# Design review: an antibody Fv against ribosome-binding factor A

The target is ribosome-binding factor A from Chloroflexota, possibly a single domain of it. The site is mostly helical, with adjoining loops and a little strand, and mixes charged, polar and hydrophobic side chains.

Target sequence: MTNRRLEKVNVNIQRILGTLINMKNQGEVLSPIVSVTEVKISPDFAIAKIFVSIMGDENSVKLCLDSLKNNSKVFRKELSENIYLKKVPKLIFLLDDTLDKVEKMNKLFENLEIPQK

Starting Fv: VH: DVQLQESGPSLVKPSQTLSLTCSVTGDASLIANISWIRKFPGNRLEYMGYVLRKGKKNYNPSLKSRISITRDTSKNQYYLDLNSVTTEDTATYYCANLYLLYWGQGTLVTVSA VL: DIVLTQSPATLSVTPGNSVSLSCRASQSVGYLLHWYQQKSHESPRLLIKYAILRDSGIPSRFRGRGRGTRFRLSINSVETEDFGMYFCQQSKRLPYTFGGGTKLEIK

This is the structural model for those sequences.
Amino acid sequence: MTNRRLEKVNVNIQRILGTLINMKNQGEVLSPIVSVTEVKISPDFAIAKIFVSIMGDENSVKLCLDSLKNNSKVFRKELSENIYLKKVPKLIFLLDDTLDKVEKMNKLFENLEIPQK
Amino acid sequence: DVQLQESGPSLVKPSQTLSLTCSVTGDASLIANISWIRKFPGNRLEYMGYVLRKGKKNYNPSLKSRISITRDTSKNQYYLDLNSVTTEDTATYYCANLYLLYWGQGTLVTVSA
Amino acid sequence: DIVLTQSPATLSVTPGNSVSLSCRASQSVGYLLHWYQQKSHESPRLLIKYAILRDSGIPSRFRGRGRGTRFRLSINSVETEDFGMYFCQQSKRLPYTFGGGTKLEIK
Repeated sequence: MTNRRLEKVNVNIQRILGTLINMKNQGEVLSPIVSVTEVKISPDFAIAKIFVSIMGDENSVKLCLDSLKNNSKVFRKELSENIYLKKVPKLIFLLDDTLDKVEKMNKLFENLEIPQK
Repeated sequence: DVQLQESGPSLVKPSQTLSLTCSVTGDASLIANISWIRKFPGNRLEYMGYVLRKGKKNYNPSLKSRISITRDTSKNQYYLDLNSVTTEDTATYYCANLYLLYWGQGTLVTVSA
Repeated sequence: DIVLTQSPATLSVTPGNSVSLSCRASQSVGYLLHWYQQKSHESPRLLIKYAILRDSGIPSRFRGRGRGTRFRLSINSVETEDFGMYFCQQSKRLPYTFGGGTKLEIK
């Protein structure tokens, strides 16, 4: 597996999994928007690290991250239904709390409201 | 890298069946579920329906009696059949993945006598 | 079906200026509303997903806002490459539906 092909797989998993998570949240404000910011799949496809940035206060972020971890097998199954990989990796969810990513999420949170004129 | 490309006739007569093929090339393993969408003259987009990896289908009710979406997994090809066409079915037809993240180039199909 | 109404139908702008496009849904779609750009002779390109998240590679001048039934796409400092059609699309209920589009053209 070339490094270029691994990166294409990472990008595709990032796009599909982000869609699956937010569709499962039913598009409601009380179910936080989740951004899958990075995917790192191992070369043997055994494991994929899924970095997420989660909109919300500290308690909501913790609850959402725990929910993602507890549902990792469900998300793995849904991923397998949306792509053909020789081996579908186990999913490990990790919080992306780097300063740059936190600042981007805070700016996005403001966008849930349309300003009055 | 994954590519979707629509193919089929560009001209179809009224009352005939419009048949299109979506070919998935490149890293075809990244696309398992296919949607069809069409764009009419005047820029109106219509979601037509999908077929899933395991064969489940869902069609826009406006097309339900006329549409069939199928697949051939051995060829990485997906098919759209639209029966009993009229000039109102003239449109650019696109295939895309289920969530509309990856789109084909589109193919214009004109229905005229 | 959920009807998406876009306004204005056409928006003329001088490059460098900022614009805002509207999309209204006939019933709540939560944040399951997405924005696409389509230039002449091209397929649609995803810009904004889930009302507010830019897709990978989309310039920061594109900004999505709103939830529920009222949504906006803003383009700060329009560039010449931005001219074309813009569509909103909902994924709350099947069939998925699209707005009628806003044409962004040079003034």

All structures and binding effects here come from computation, not measurement. Numbering is sequential along each chain. Binder residues are marked HC (heavy chain) or LC (light chain), and unmarked residues are the target's. Each variant is compared with the parent, the best design up to that point.

## 1. HC Ala32

If HC alanine 32 to isoleucine goes ahead, the parent is predicted to be the far better binder. The alanine, in CDR-H1, rests against Asn82, Ile83 and Tyr84, whereas the variant yields no reliable complex. Branching so close to the backbone may be hard to accommodate here.

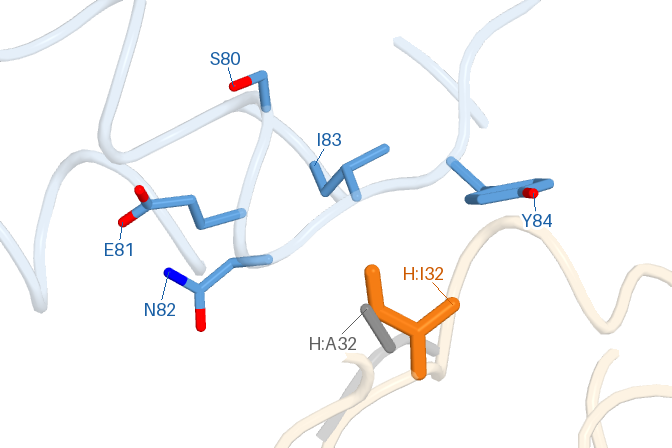
HC alanine 32 to isoleucine beside Asn82, Ile83 and Tyr84, with the old side chain gray, the new one orange and the target blue. In every panel, a dashed line is a polar contact in that particular model; the text counts only contacts that most of the models share.

## 2. HC Tyr102

Should HC tyrosine 102 to phenylalanine be adopted, the target is expected to be held more weakly. The CDR-H3 ring still lies against Arg15, but the hydrogen bond to Asn12 goes with the hydroxyl, a likely cause. HC Asp27 also loses its salt bridge to Arg5, and HC Ser29 a hydrogen bond to Tyr84.

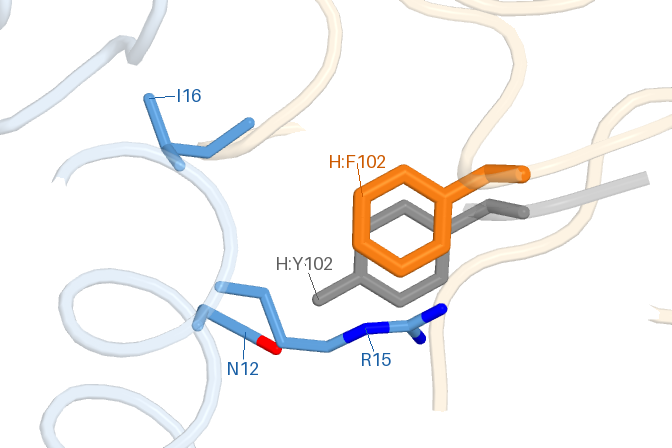
HC tyrosine 102 to phenylalanine, with Asn12, Arg15 and Ile16.

## 3. HC Ala28

The HC alanine 28 to valine variant's predicted grip is looser than the parent's. Either side chain only grazes Tyr84, so local contacts do not explain this. The same HC Asp27 and HC Ser29 bonds disappear, perhaps because CDR-H1 shifts.

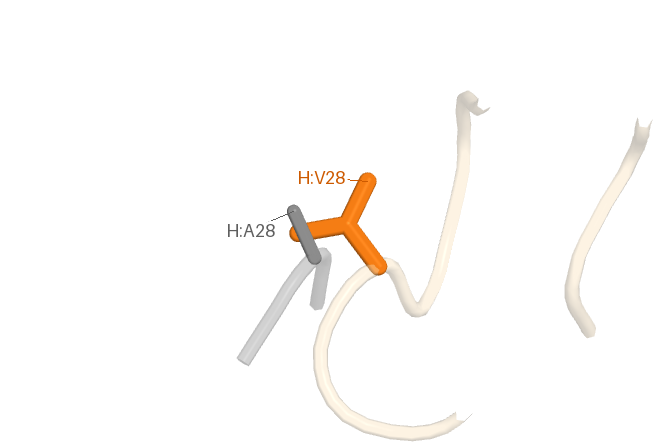
HC alanine 28 to valine, with no target residue near enough to draw.

## 4. LC Tyr31 and Tyr50

LC tyrosine 31 to valine and LC tyrosine 50 to asparagine are evaluated together, and the computed call is strongly unfavorable. In the parent, LC Tyr31 in CDR-L1 contacts Gly27, Glu28 and Ile33, while LC Tyr50 in CDR-L2 hydrogen-bonds to Thr19 and leans on Asn22. With both rings gone, no dependable binding mode emerges, and neither replacement can be blamed alone.

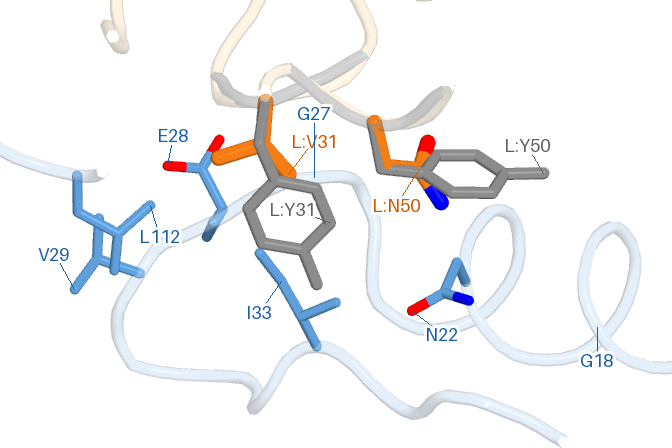
LC tyrosine 31 to valine and tyrosine 50 to asparagine, laid onto the parent's pose near Asn22, Gly27 and Ile33.

## 5. LC Leu32

For LC leucine 32 to valine, the predicted call is much worse. The CDR-L1 leucine spans Met23, Gln26 and Gly27, but valine reaches only Gln26, and LC Tyr50 loses its bond to Thr19. The longer side chain seems necessary to cover the hydrophobic Met23.

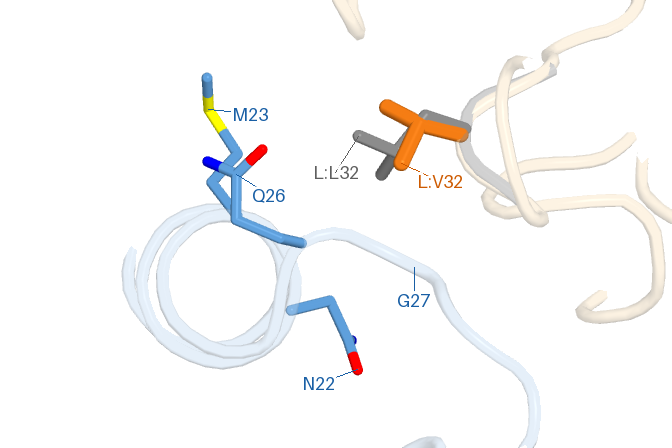
LC leucine 32 to valine, with Met23, Gln26 and Gly27.

## 6. LC Tyr50

LC tyrosine 50 to phenylalanine is modeled next, and it appears to enhance binding. The ring gives up its hydrogen bond to Thr19 and now nestles against Thr19, Asn22 and Met23, suggesting that nonpolar contact matters more here. The gain comes despite HC Asp27 parting from Arg5 and HC Ser29 losing contacts with Tyr84. This variant becomes the parent.

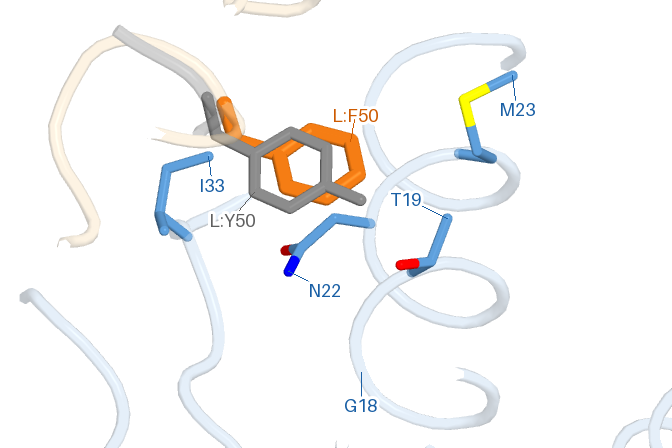
LC tyrosine 50 to phenylalanine, with Thr19, Asn22 and Met23.

## 7. LC Leu53

If LC leucine 53 to asparagine goes ahead, the parent is expected to remain the better binder. This CDR-L2 position trades packing against Ile33 and Ser35 for a hydrogen bond to the Val34 backbone, apparently a poor exchange. LC Lys49 also comes close to Arg15, which may add repulsion.

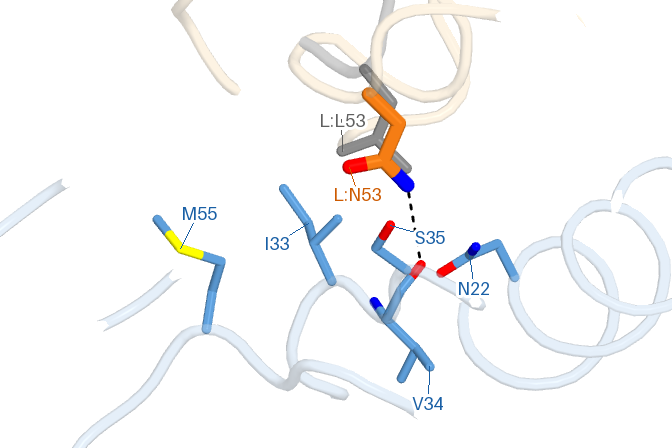
LC leucine 53 to asparagine, with Ile33, Val34 and Ser35.

## 8. LC Leu53

Should LC leucine 53 to threonine be adopted, the modeled hold on the target weakens. Threonine scarcely reaches Ile33 and Ser35. Both polar replacements give up the leucine's packing, which points to a need for hydrophobic reach.

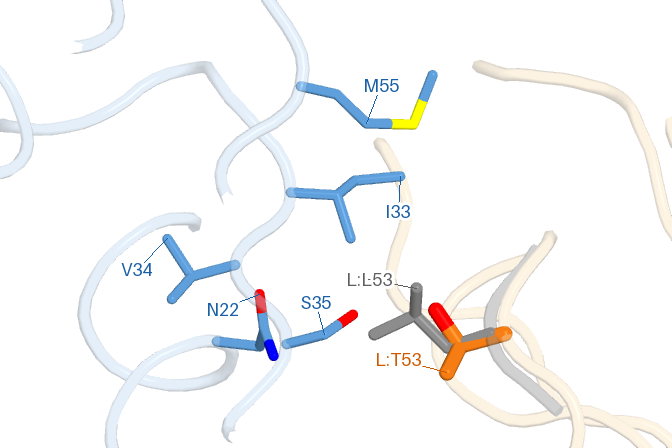
LC leucine 53 to threonine, with Ile33 and Ser35.

## 9. LC Gly30 and Tyr31

With LC glycine 30 to histidine and LC tyrosine 31 to leucine, the predicted grip is tighter than before. The histidine brushes Gln26 and Gly27, where glycine has no stable contact. The leucine keeps the tyrosine's contacts with Gln26 and Ile33 and adds Leu112, while framework HC Arg71 gains a hydrogen bond to Tyr84. Broader hydrophobic contact may help, but the credit belongs to the pair, and both are carried forward.

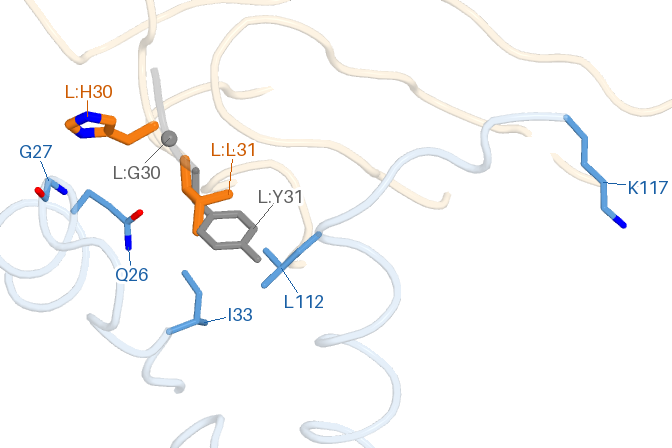
LC glycine 30 to histidine and tyrosine 31 to leucine, with Gln26, Gly27, Ile33 and Leu112.

## 10. LC Leu31

LC leucine 31 to histidine is evaluated for binding, and the computed call is unfavorable. Histidine keeps Ile33 but loses Gln26 and Leu112, and the LC framework loses packing against Asn111 and Ile114. HC Lys54's salt bridge to Glu81 also goes. A polar ring seems less able than leucine to link Ile33 and Leu112.

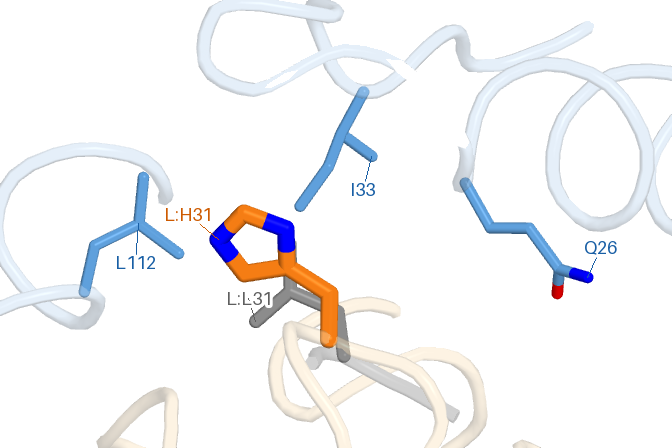
LC leucine 31 to histidine, with Gln26, Ile33 and Leu112.

## 11. LC Phe50

For LC phenylalanine 50 to histidine, the predicted call is far worse. Phenylalanine covers Thr19, Asn22 and Met23, but the histidine variant cannot be placed on the target with confidence. Aromatic character alone appears insufficient, and the ring probably needs to be larger and less polar.

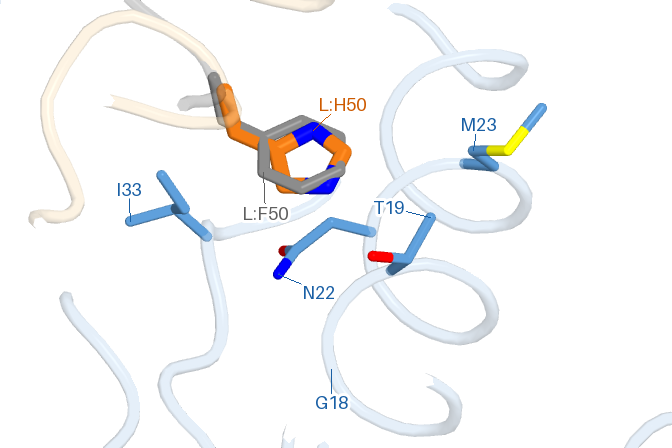
LC phenylalanine 50 to histidine, with Thr19, Asn22 and Met23.

## 12. HC Ala32

Modeled here is HC alanine 32 to glutamine, which appears to leave binding about the same. Glutamine adds Ile83 to the alanine's current contacts, Asn82 and Tyr84, while HC Arg53 and HC Arg71 lose their hold on Tyr84, possibly offsetting the gain. Its tolerance suggests that isoleucine's difficulty is shape more than size. The parent keeps alanine.

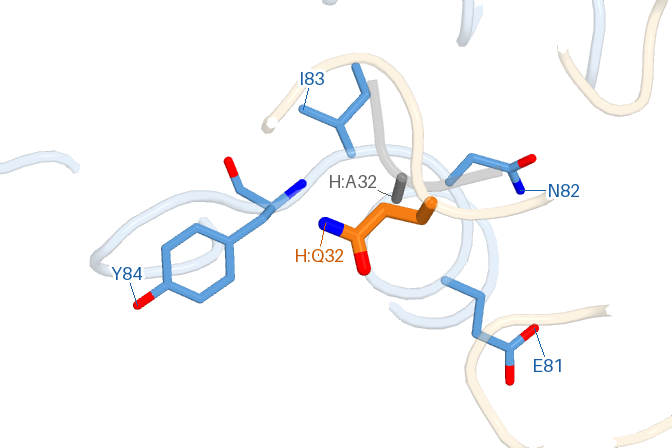
HC alanine 32 to glutamine, with Asn82, Ile83 and Tyr84.

## 13. HC Ala32 and LC Leu31

If HC alanine 32 to glycine and LC leucine 31 to arginine go ahead, the parent is predicted to bind better. The arginine retains the leucine's partners and adds hydrogen bonds to Gln26 and the Ser31 backbone. The glycine gives up Asn82 and Tyr84 and only skims Glu81, and HC Arg71 loses its bond to Tyr84. Lost packing or the cost of partly burying a charge could be responsible, but the effects cannot be separated.

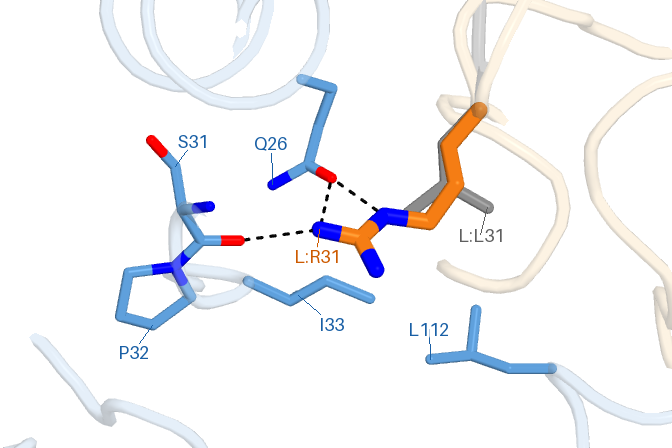
LC leucine 31 to arginine, with Gln26, Ser31, Ile33 and Leu112.

## 14. HC Ser29

Should HC serine 29 to glycine be adopted, the target is expected to be held more tightly. The serine packs against Tyr84 and shares a backbone hydrogen bond with it, whereas glycine only lightly touches that loop. The gains are next door: HC Asp27 forms a salt bridge with Lys8, and HC Ala28 settles against Lys8 and Val9, though HC Leu30 leaves Asn12. Glycine's flexibility probably lets CDR-H1 reseat. The replacement is kept.

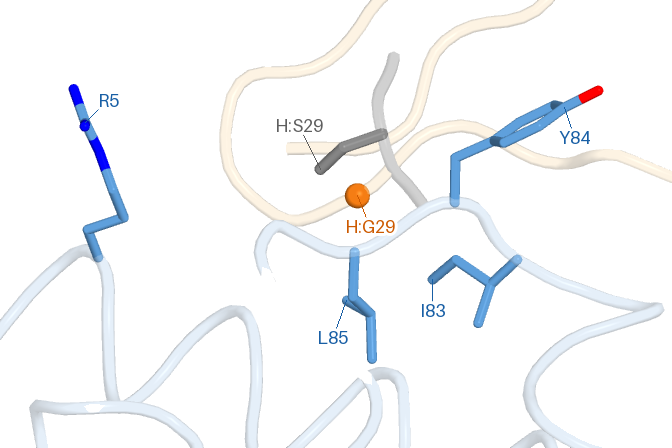
HC serine 29 to glycine, with Arg5, Ile83, Tyr84 and Leu85.

## 15. LC Asp55

The LC aspartate 55 to methionine variant's predicted grip is far looser than the parent's. The CDR-L2 aspartate forms a salt bridge with Arg15 that neutral methionine cannot make, and no credible complex results. This charge pair likely anchors the interface.

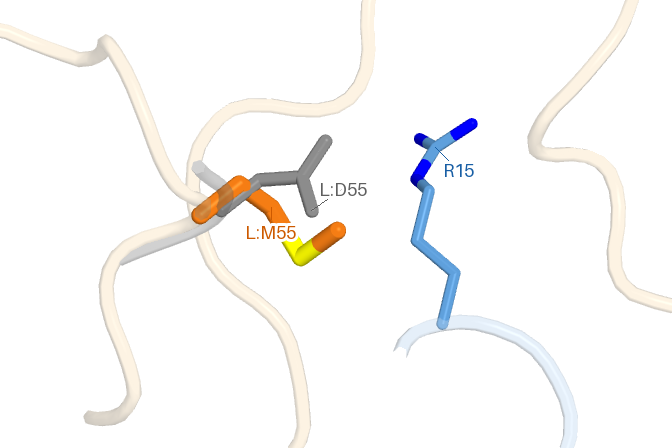
LC aspartate 55 to methionine, laid onto the parent's pose beside Arg15.

## What the target wants

The best design is variant 14, carrying HC Gly29, LC His30, LC Leu31 and LC Phe50. It is predicted to bind far better than the starting Fv, with a confidently modeled interface.

Final Fv: VH: DVQLQESGPSLVKPSQTLSLTCSVTGDAGLIANISWIRKFPGNRLEYMGYVLRKGKKNYNPSLKSRISITRDTSKNQYYLDLNSVTTEDTATYYCANLYLLYWGQGTLVTVSA VL: DIVLTQSPATLSVTPGNSVSLSCRASQSVHLLLHWYQQKSHESPRLLIKFAILRDSGIPSRFRGRGRGTRFRLSINSVETEDFGMYFCQQSKRLPYTFGGGTKLEIK

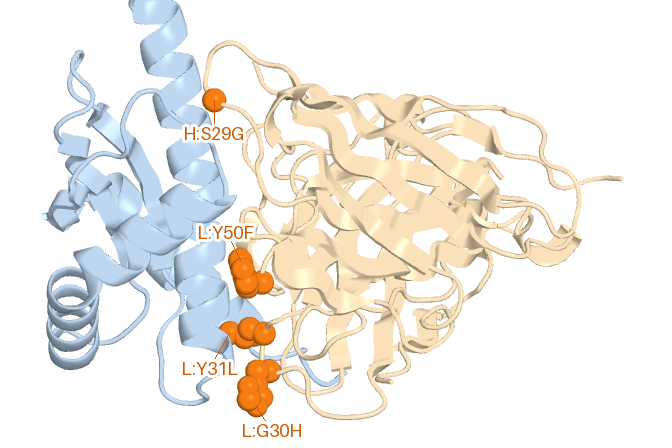
The final complex, with the target pale blue, the binder pale orange and side chains that differ from the start as orange spheres.

Around Asn12 and Arg15, the predictions favor specific polar partners: tyrosine with its hydroxyl at HC 102 and an acid at LC 55. Across Thr19, Met23, Ile33 and Leu112 they favor hydrophobic cover, from phenylalanine at LC 50 and leucines at LC 31, 32 and 53. LC His30, introduced alongside LC Leu31, hydrogen-bonds to the Gln26 backbone.

In CDR-H1 they favor glycine at HC 29, alanine at HC 28 facing Lys8 and Val9, and alanine or glutamine at HC 32 against Asn82 to Tyr84. HC Asn33, HC Arg53 and HC Arg71 also hold the Ser80 to Tyr84 stretch, and LC framework arginines contact Asn111 to Pro115, though none of these is varied.

The predictions argue against beta-branched residues at HC 28 and 32, shorter or polar substitutes for the LC leucines, histidine at LC 50, and removing the charge that faces Arg15.